The target is a carrier domain-containing protein from Bacillota, and the sequence used here may be just one domain of it.

Target sequence: MNNKLEGIFSGLVPPETLQQIACQYDDIADTNIKELGVDSLAIMELVLRIEESLDIIIDYETFSVEQVATPRLIMNMLASGQVS

The binder is a 124-residue nanobody (VHH), numbered sequentially along its chain rather than by an antibody scheme.

Starting design: QVQLQESGGGLVQAGDSLRLSCAASGRTSSIRVVGWFRQAPGKEREFVAGISWSGGRTHYADFVKGRFTISRDNVKNTVYLQMNSLKPEDTAVYYCAAIAPDPDGPPGALKKYWGQGTQVTVSS

The predicted pose of the binder on its target:
Amino acid sequence: MNNKLEGIFSGLVPPETLQQIACQYDDIADTNIKELGVDSLAIMELVLRIEESLDIIIDYETFSVEQVATPRLIMNMLASGQVS
Amino acid sequence: QVQLQESGGGLVQAGDSLRLSCAASGRTSSIRVVGWFRQAPGKEREFVAGISWSGGRTHYADFVKGRFTISRDNVKNTVYLQMNSLKPEDTAVYYCAAIAPDPDGPPGALKKYWGQGTQVTVSS
Repeated sequence: MNNKLEGIFSGLVPPETLQQIACQYDDIADTNIKELGVDSLAIMELVLRIEESLDIIIDYETFSVEQVATPRLIMNMLASGQVS
Repeated sequence: QVQLQESGGGLVQAGDSLRLSCAASGRTSSIRVVGWFRQAPGKEREFVAGISWSGGRTHYADFVKGRFTISRDNVKNTVYLQMNSLKPEDTAVYYCAAIAPDPDGPPGALKKYWGQGTQVTVSS
């Protein structure tokens, strides 16, 4: 599961932040991803990676960025196989 | 590796329209998303609009309010930003950005690629 989470963030956050996600998850699990360096374009890619990982389609018209606002929310989505 | 080149900027009057182009070259089939950012003097760079390379799904910053439209020409590997009802506040350097694989990173790593920017100036 941390490997999937690490893969979701790879290239979208600074290397030290990626290390925190992989090795120090509890320290940043509830931090807003924009504070971790994920801008609005990167959020679009992050959602695409989640869709591919779960083999689902997320409806952008009903989707809120708050649904992926933290690593914990993303981890829960990856673990459950469901959006919200 | 991906190269981006913006064009279409210039000096226009308030209320005018302008279309920016972002031509992508290199390994363009690997592009994930493309977007536009802008930076006014003394301000931080801010997101304007983005489009997924496949499927054409779009997202806009709140300040756009339907005045700008992002689109893609699949044949030309070019992303457009149609800017209507321009205001002096829209004056900025507009940058194209793409997210695509990082060939020097671990497997699955992504990188953001930037163009050089194009100046848009809207006079009142």

The site is largely helical. The target's helices supply hydrophobic Leu41, Ala42, Met44 and Leu48, polar Ser40, and charged Glu45, Arg49, Glu51 and Glu52, while its loops add Leu12, Asp39, Ile57, Ile58 and Tyr60. All structures and binding effects described here are computed predictions, not measurements.

At the start, the binder's Val33, Phe37, Phe47 and Ile99 gather around target Leu41, and its His59 rests on target Met44. Binder Arg32 forms salt bridges with target Glu45 and Glu52, binder Arg57 with target Glu51, and binder Lys112 with target Asp39. Each trial makes one or more swaps in the template, meaning the best design so far.

Where does the P106G variant land relative to the template? On par, by prediction, so the template stays as it is. Neither proline nor glycine at this CDR3 position holds a lasting contact with the target, which may explain the indifference. Binder Ile99 loses its contact with target Leu12, at no evident cost.

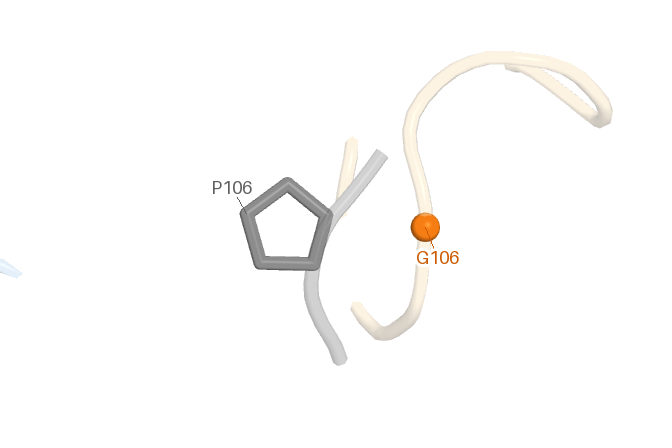
The P106G swap, old side chain gray and new orange, with no target residue (blue in other close-ups) near enough to draw. In every panel, a dashed line is a polar contact in that particular model; some don't hold up in repeat predictions, and the text doesn't count them.

Is the G50D/I99N variant an improvement over the template for binding the target? No, it is a predicted step backward. In CDR3, Ile99 lies against target Leu12, Leu41, Ala42 and Glu45, whereas asparagine keeps only Leu41. In CDR2, Gly50 merely grazes target Leu41 and Met44, and aspartate presses a charge against both. Nearby contacts rearrange, with binder Phe47 leaving target Leu41 and binder His59 leaving target Met44. Polar groups probably suit this greasy patch poorly, though the two swaps cannot be separated.

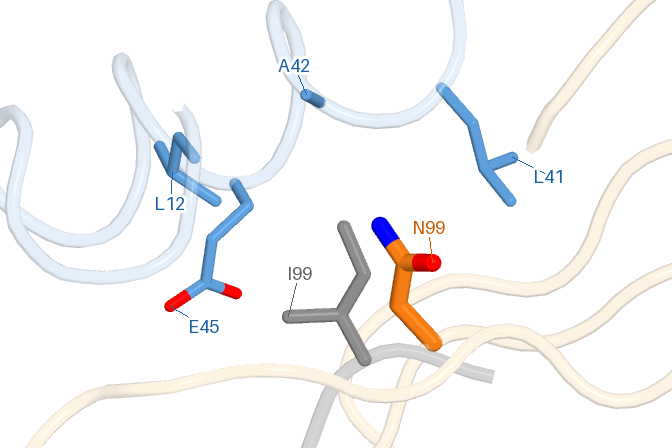
The I99N swap with target Leu12, Leu41, Ala42 and Glu45.

Is the V34I variant predicted to strengthen or weaken binding? Neither; predicted binding stays about the same, and the swap is not kept. Valine and isoleucine at this CDR1 position both just brush target Leu41, so the extra carbon appears to add nothing useful.

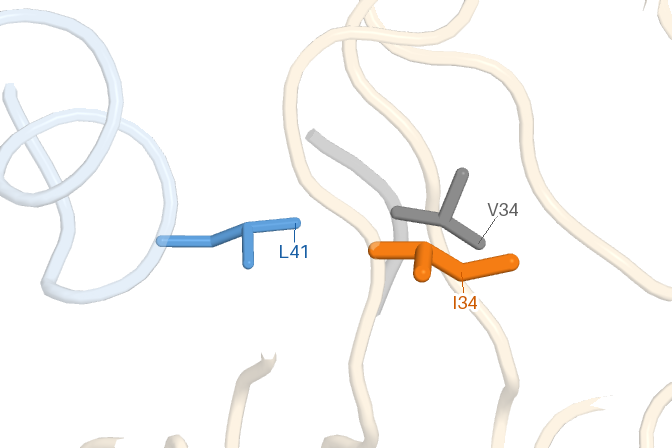
The V34I swap with target Leu41.

In what direction, if any, would V34W/R57S move binding? Downward, according to the prediction. Arg57 in CDR2 forms a salt bridge with target Glu51, hydrogen-bonds to the backbone of target Ile58 and leans on target Tyr60. The much shorter serine only skims target Met44 and Tyr60. Tryptophan at binder position 34 stays as marginal to target Leu41 as valine, so losing the arginine is the likelier cause.

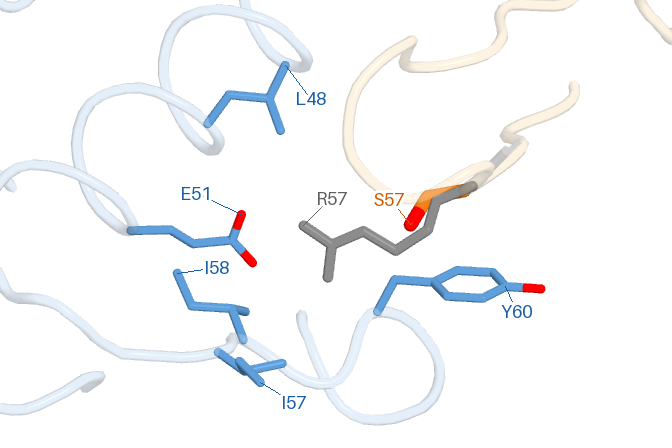
The R57S swap with target Leu48, Glu51, Ile57, Ile58 and Tyr60.

Where does R32I/I99F land relative to the template? Far below it in predicted binding. The variant has no reliable docked arrangement, so its contacts are unknown. Isoleucine cannot make the salt bridges that Arg32 in CDR1 forms with target Glu45 and Glu52, a plausible cause. The effect of a larger phenylalanine at binder position 99 cannot be read from this pair.

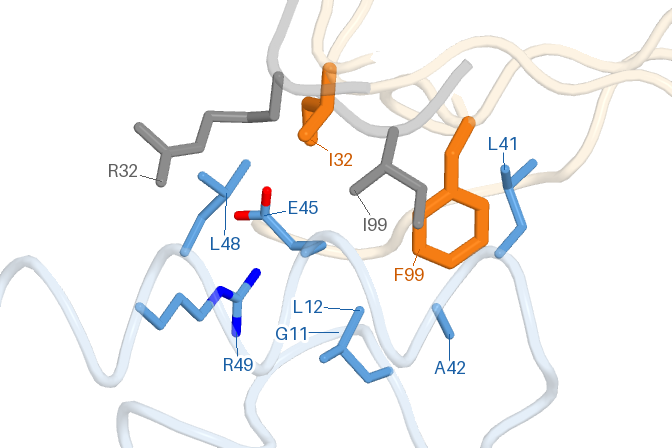
The R32I/I99F swaps with target residues including Leu12, Leu41, Glu45 and Arg49.

Is R32H/G108L an improvement over the template? No, predicted binding takes a step back. Binder His32 still lies against target Glu45 and hydrogen-bonds to it, but the salt bridges are gone. In CDR3, the backbone hydrogen bond from Gly108 to target Arg49 also disappears, with leucine only grazing target Ser10. Some packing shifts elsewhere too. Either loss of polar contact could contribute.

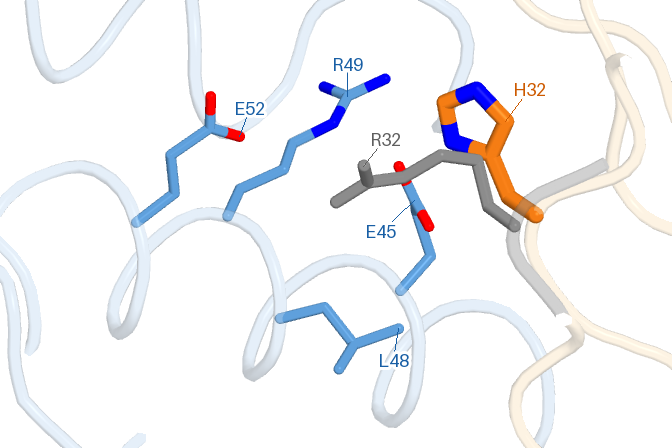
The R32H swap with target Glu45, Leu48, Arg49 and Glu52.

Is R32Y predicted to strengthen or weaken binding? It is predicted to weaken it greatly. No trustworthy bound arrangement emerges, and here the swap at binder position 32 is solely responsible. Tyrosine offers bulk and a hydroxyl but no positive charge, which suggests that size and hydrogen bonding are not enough opposite target Glu45 and Glu52.

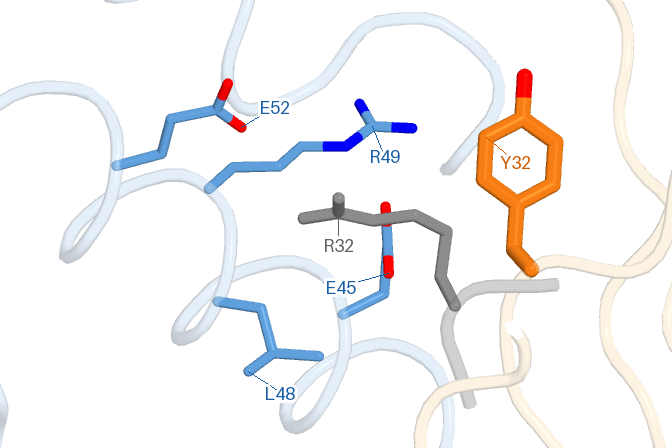
The R32Y swap with target Glu45, Leu48, Arg49 and Glu52.

In what direction, if any, would R32K/G35E move binding? Sharply downward, by prediction. Again the binder cannot be placed with confidence. Lysine keeps the positive charge but lacks arginine's reach and broad hydrogen-bonding head. Meanwhile, glutamate adds bulk and negative charge where binder Gly35 sits at the edge of target Leu41. Either could be harmful, so the trial does not show whether lysine alone would serve.

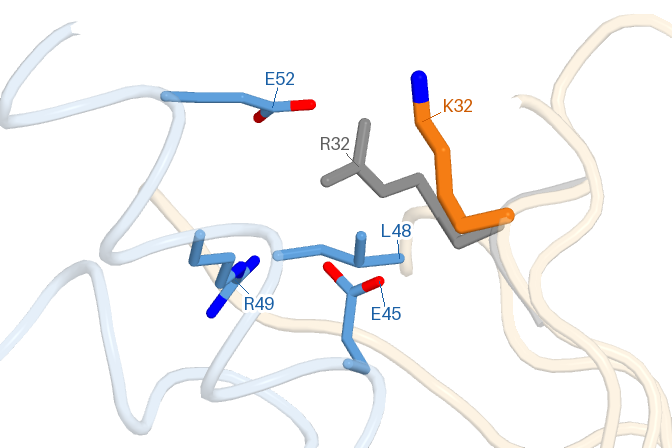
The R32K swap, with the variant laid onto the earlier design's pose, beside target Glu45, Leu48, Arg49 and Glu52.

Where does I99Q/L110D land relative to the template? On par in predicted binding, and neither swap is kept. Binder Gln99 retains target Leu41 and Glu45 but gives up Leu12 and Ala42. In CDR3, Leu110 rests against target Glu45 and Arg49. Aspartate there forms a salt bridge with that arginine and meets target Gly11 and Leu12, but also brings its negative charge close to Glu45. The gains and losses may cancel.

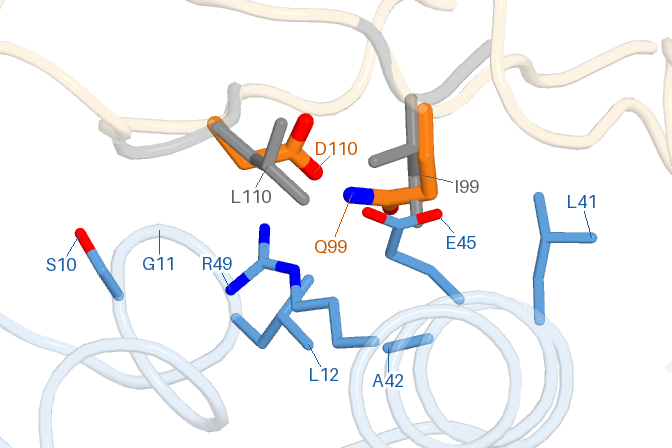
The I99Q/L110D swaps with target residues including Gly11, Leu12, Leu41, Glu45 and Arg49.

Is I99Y an improvement over the template? Yes, it improves predicted binding and becomes the new template. Like isoleucine, binder Tyr99 contacts target Leu12, Leu41 and Ala42, although packing against Glu45 drops out in this model. It gains no new partner, so the contacts alone do not explain the result. The broad ring may simply cover this hydrophobic surface more fully.

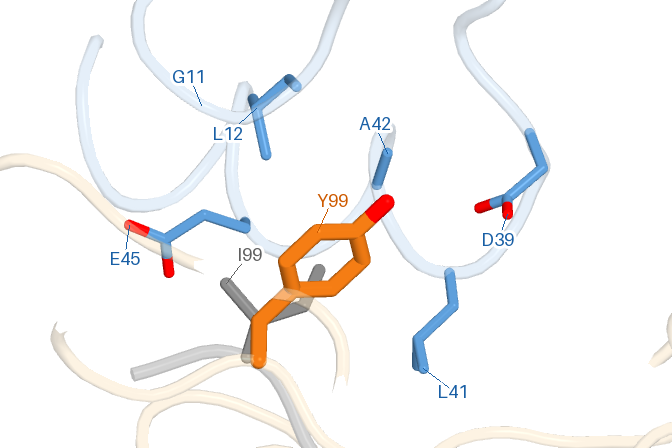
The I99Y swap with target Gly11, Leu12, Asp39, Leu41, Ala42 and Glu45.

Is S52T/K112R predicted to strengthen or weaken binding? It is predicted to strengthen it, and both swaps join I99Y in the template. In CDR2, Ser52 hardly reaches target Met44 and Leu48, whereas threonine, with its extra methyl group, settles against Leu48. In CDR3, Arg112 preserves lysine's salt bridge with target Asp39 and also lies against target Leu41. Either gain may outweigh two side effects: binder Leu110 loses contact with target Arg49, and binder Arg32 now sits near that like charge.

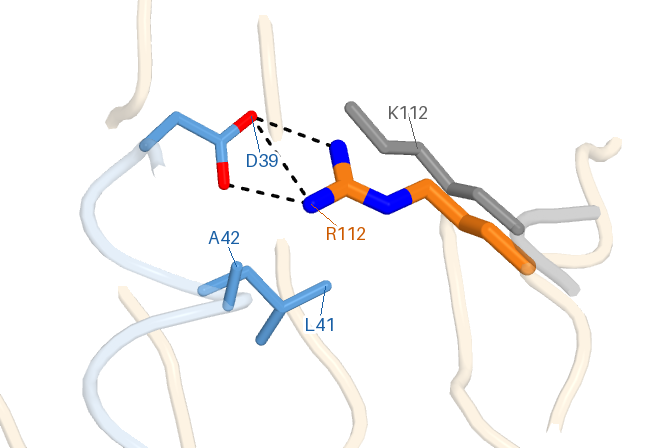
The K112R swap with target Asp39, Leu41 and Ala42.

In what direction, if any, would H59Y/Y99T move binding? Downward, the prediction says. Tyrosine at CDR2 position 59 keeps histidine's contact with target Met44 and adds target Val65. Binder Thr99, however, only brushes target Leu41 and Glu45, giving up the ring's packing against Leu12, Leu41 and Ala42. That lost coverage is the likelier cause, though it is not isolated.

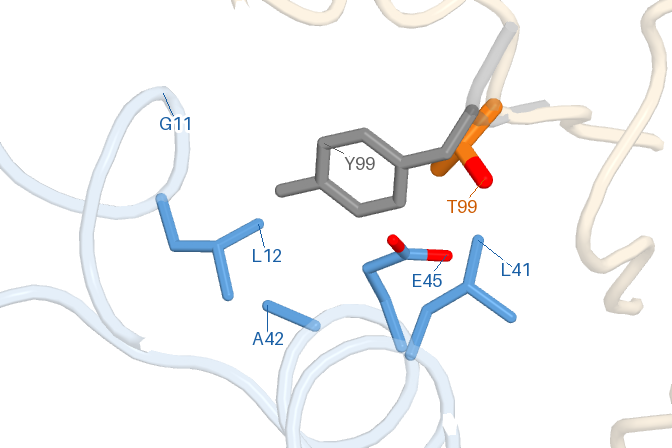
The Y99T swap with target Gly11, Leu12, Leu41, Ala42 and Glu45.

Where does I51P/T58V land relative to the template? Far below it, by prediction. Both CDR2 positions are peripheral: Ile51 grazes target Met44, a touch that proline loses, and threonine and valine alike just skim target Tyr60. These small differences hardly explain the drop. Proline may distort the backbone, an idea consistent with shifts in the binder's framework, where Phe37 loses target Asp39 and Phe47 trades target Leu41 for Met44.

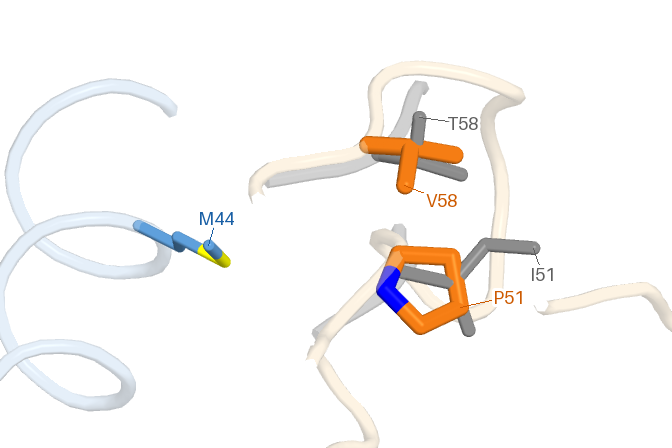
The I51P/T58V swaps with target Met44.

Is I51A/R57L an improvement over the template? No, it is a step backward in modelled binding. Binder Leu57 finds hydrophobic partners in target Met44, Val47 and Tyr60, but forfeits the salt bridge to target Glu51 and the hydrogen bond to the backbone of target Ile58. Extra packing, here and at binder Val33 and His59, apparently does not compensate. Binder Ala51 grazes target Met44 as isoleucine does, though its smaller size could also weaken support for the loop.

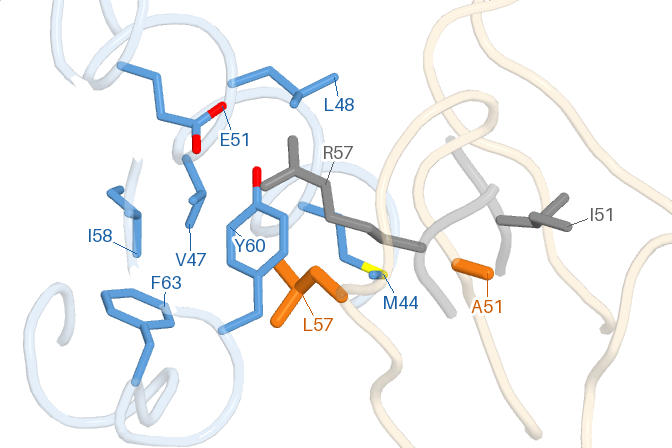
The I51A/R57L swaps with target residues including Met44, Val47, Glu51, Ile58 and Tyr60.

Is R112E predicted to strengthen or weaken binding? It is predicted to weaken it severely. Binder Arg112 pairs with target Asp39 and rests on target Leu41. Glutamate loses both interactions and sets a negative charge beside the aspartate. Turning attraction into repulsion probably accounts for much of the drop.

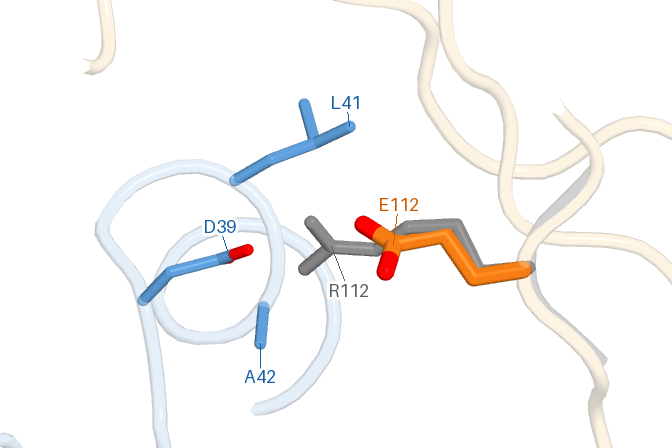
The R112E swap with target Asp39, Leu41 and Ala42.

In what direction, if any, would T58I/L110T move binding? Upward, by prediction, and both swaps enter the template. Binder Leu110 at this stage only rests against target Glu45, whereas threonine hydrogen-bonds to both Glu45 and Arg49 of the target. A hydroxyl can donate and accept, so it plausibly suits these opposite charges without the repulsion that aspartate meets. Isoleucine at binder position 58 stays as marginal to target Tyr60 as threonine. The contacts point toward L110T, but neither swap is tested alone.

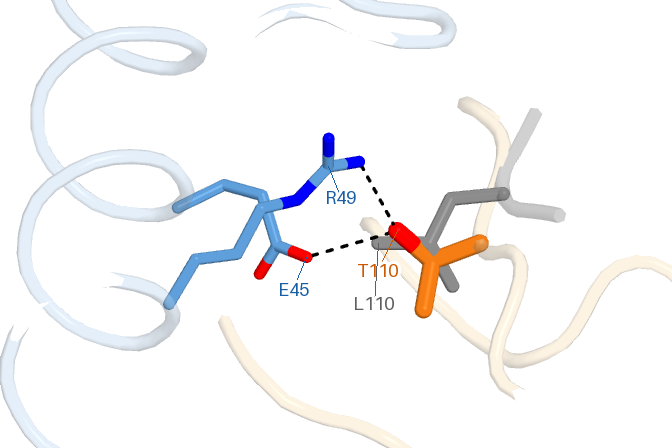
The L110T swap with target Glu45 and Arg49.

Where does H59S land relative to the template? On par in the prediction, so histidine stays. Serine at binder position 59 still contacts target Met44, suggesting that this contact does not depend on a ring.

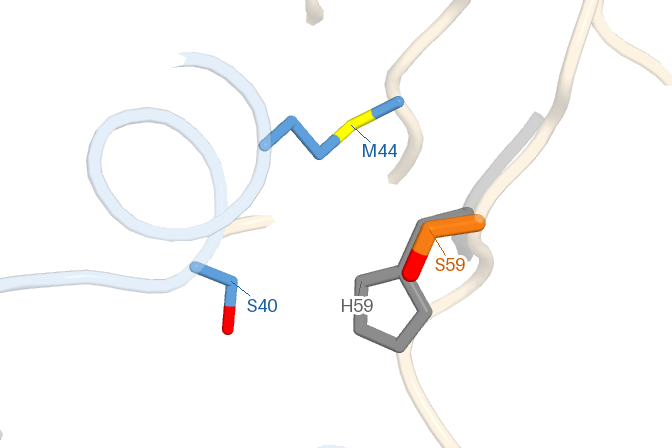
The H59S swap with target Ser40 and Met44.

Is R32L/A97V an improvement over the template? No, it is a large predicted step backward. The variant yields no dependable bound structure. Leucine cannot reproduce binder Arg32's salt bridges to target Glu45 and Glu52, while valine adds bulk where Ala97 in CDR3 just reaches target Leu41. This pair alone cannot apportion the damage.

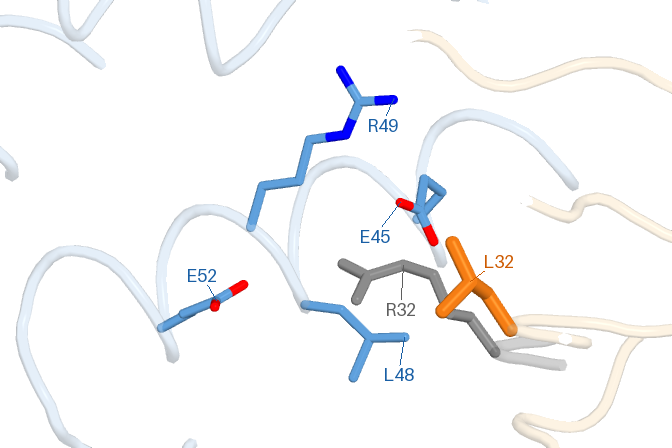
The R32L swap of the R32L/A97V variant, with target Glu45, Leu48, Arg49 and Glu52.

Is R32L alone predicted to strengthen or weaken binding? It is predicted to weaken it greatly, so A97V is not needed for a large drop. Binder Leu32 still lies against target Glu45, but the salt bridges to Glu45 and Glu52 vanish. The like-charge encounter with target Arg49 goes too, yet that relief seems worth much less than the lost attraction.

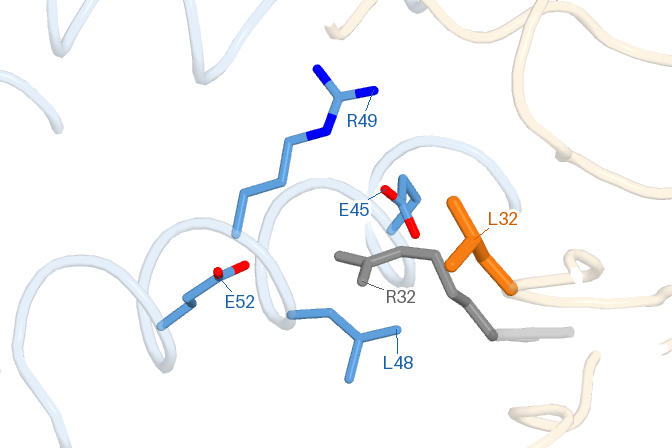
The lone R32L swap with target Glu45, Leu48, Arg49 and Glu52.

The best design overall carries S52T/T58I/I99Y/L110T/K112R. Its predicted binding is far better than that of the start, and its interface is modelled with confidence.

Final design: QVQLQESGGGLVQAGDSLRLSCAASGRTSSIRVVGWFRQAPGKEREFVAGITWSGGRIHYADFVKGRFTISRDNVKNTVYLQMNSLKPEDTAVYYCAAYAPDPDGPPGATKRYWGQGTQVTVSS

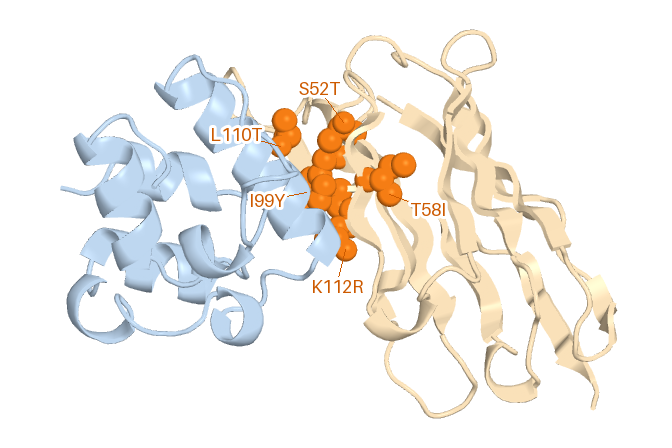
The whole final complex, target pale blue and binder pale orange, with side chains that differ from the start as orange spheres.

Against this target, the predictions favor a hydrophobic center flanked by arginines that meet acidic residues. Binder Arg32 pairs with target Glu45 and Glu52, and binder Arg112 with target Asp39, and single swaps support the importance of both. Binder Arg57 engages target Glu51, Tyr60 and the backbone of Ile58, although its support comes only from paired swaps.

In the center, binder Val33, Phe37 and Phe47 surround target Leu41, and tyrosine is favored over isoleucine at position 99, where it covers target Leu12, Leu41, Ala42 and, in the final model, Glu45. Threonine appears to suit binder position 110, between target Glu45 and Arg49, and position 52, near target Leu48, though each arrives with a companion swap. Binder positions 34, 59 and 106 tolerate the single swaps tried without gaining from them.

The predictions argue most clearly against replacing binder Arg32 with an uncharged residue or putting an acid opposite target Asp39. Less directly, they disfavor removing binder Arg57, short polar side chains at position 99, acids at positions 35 and 50 beside the hydrophobic patch, and proline at position 51.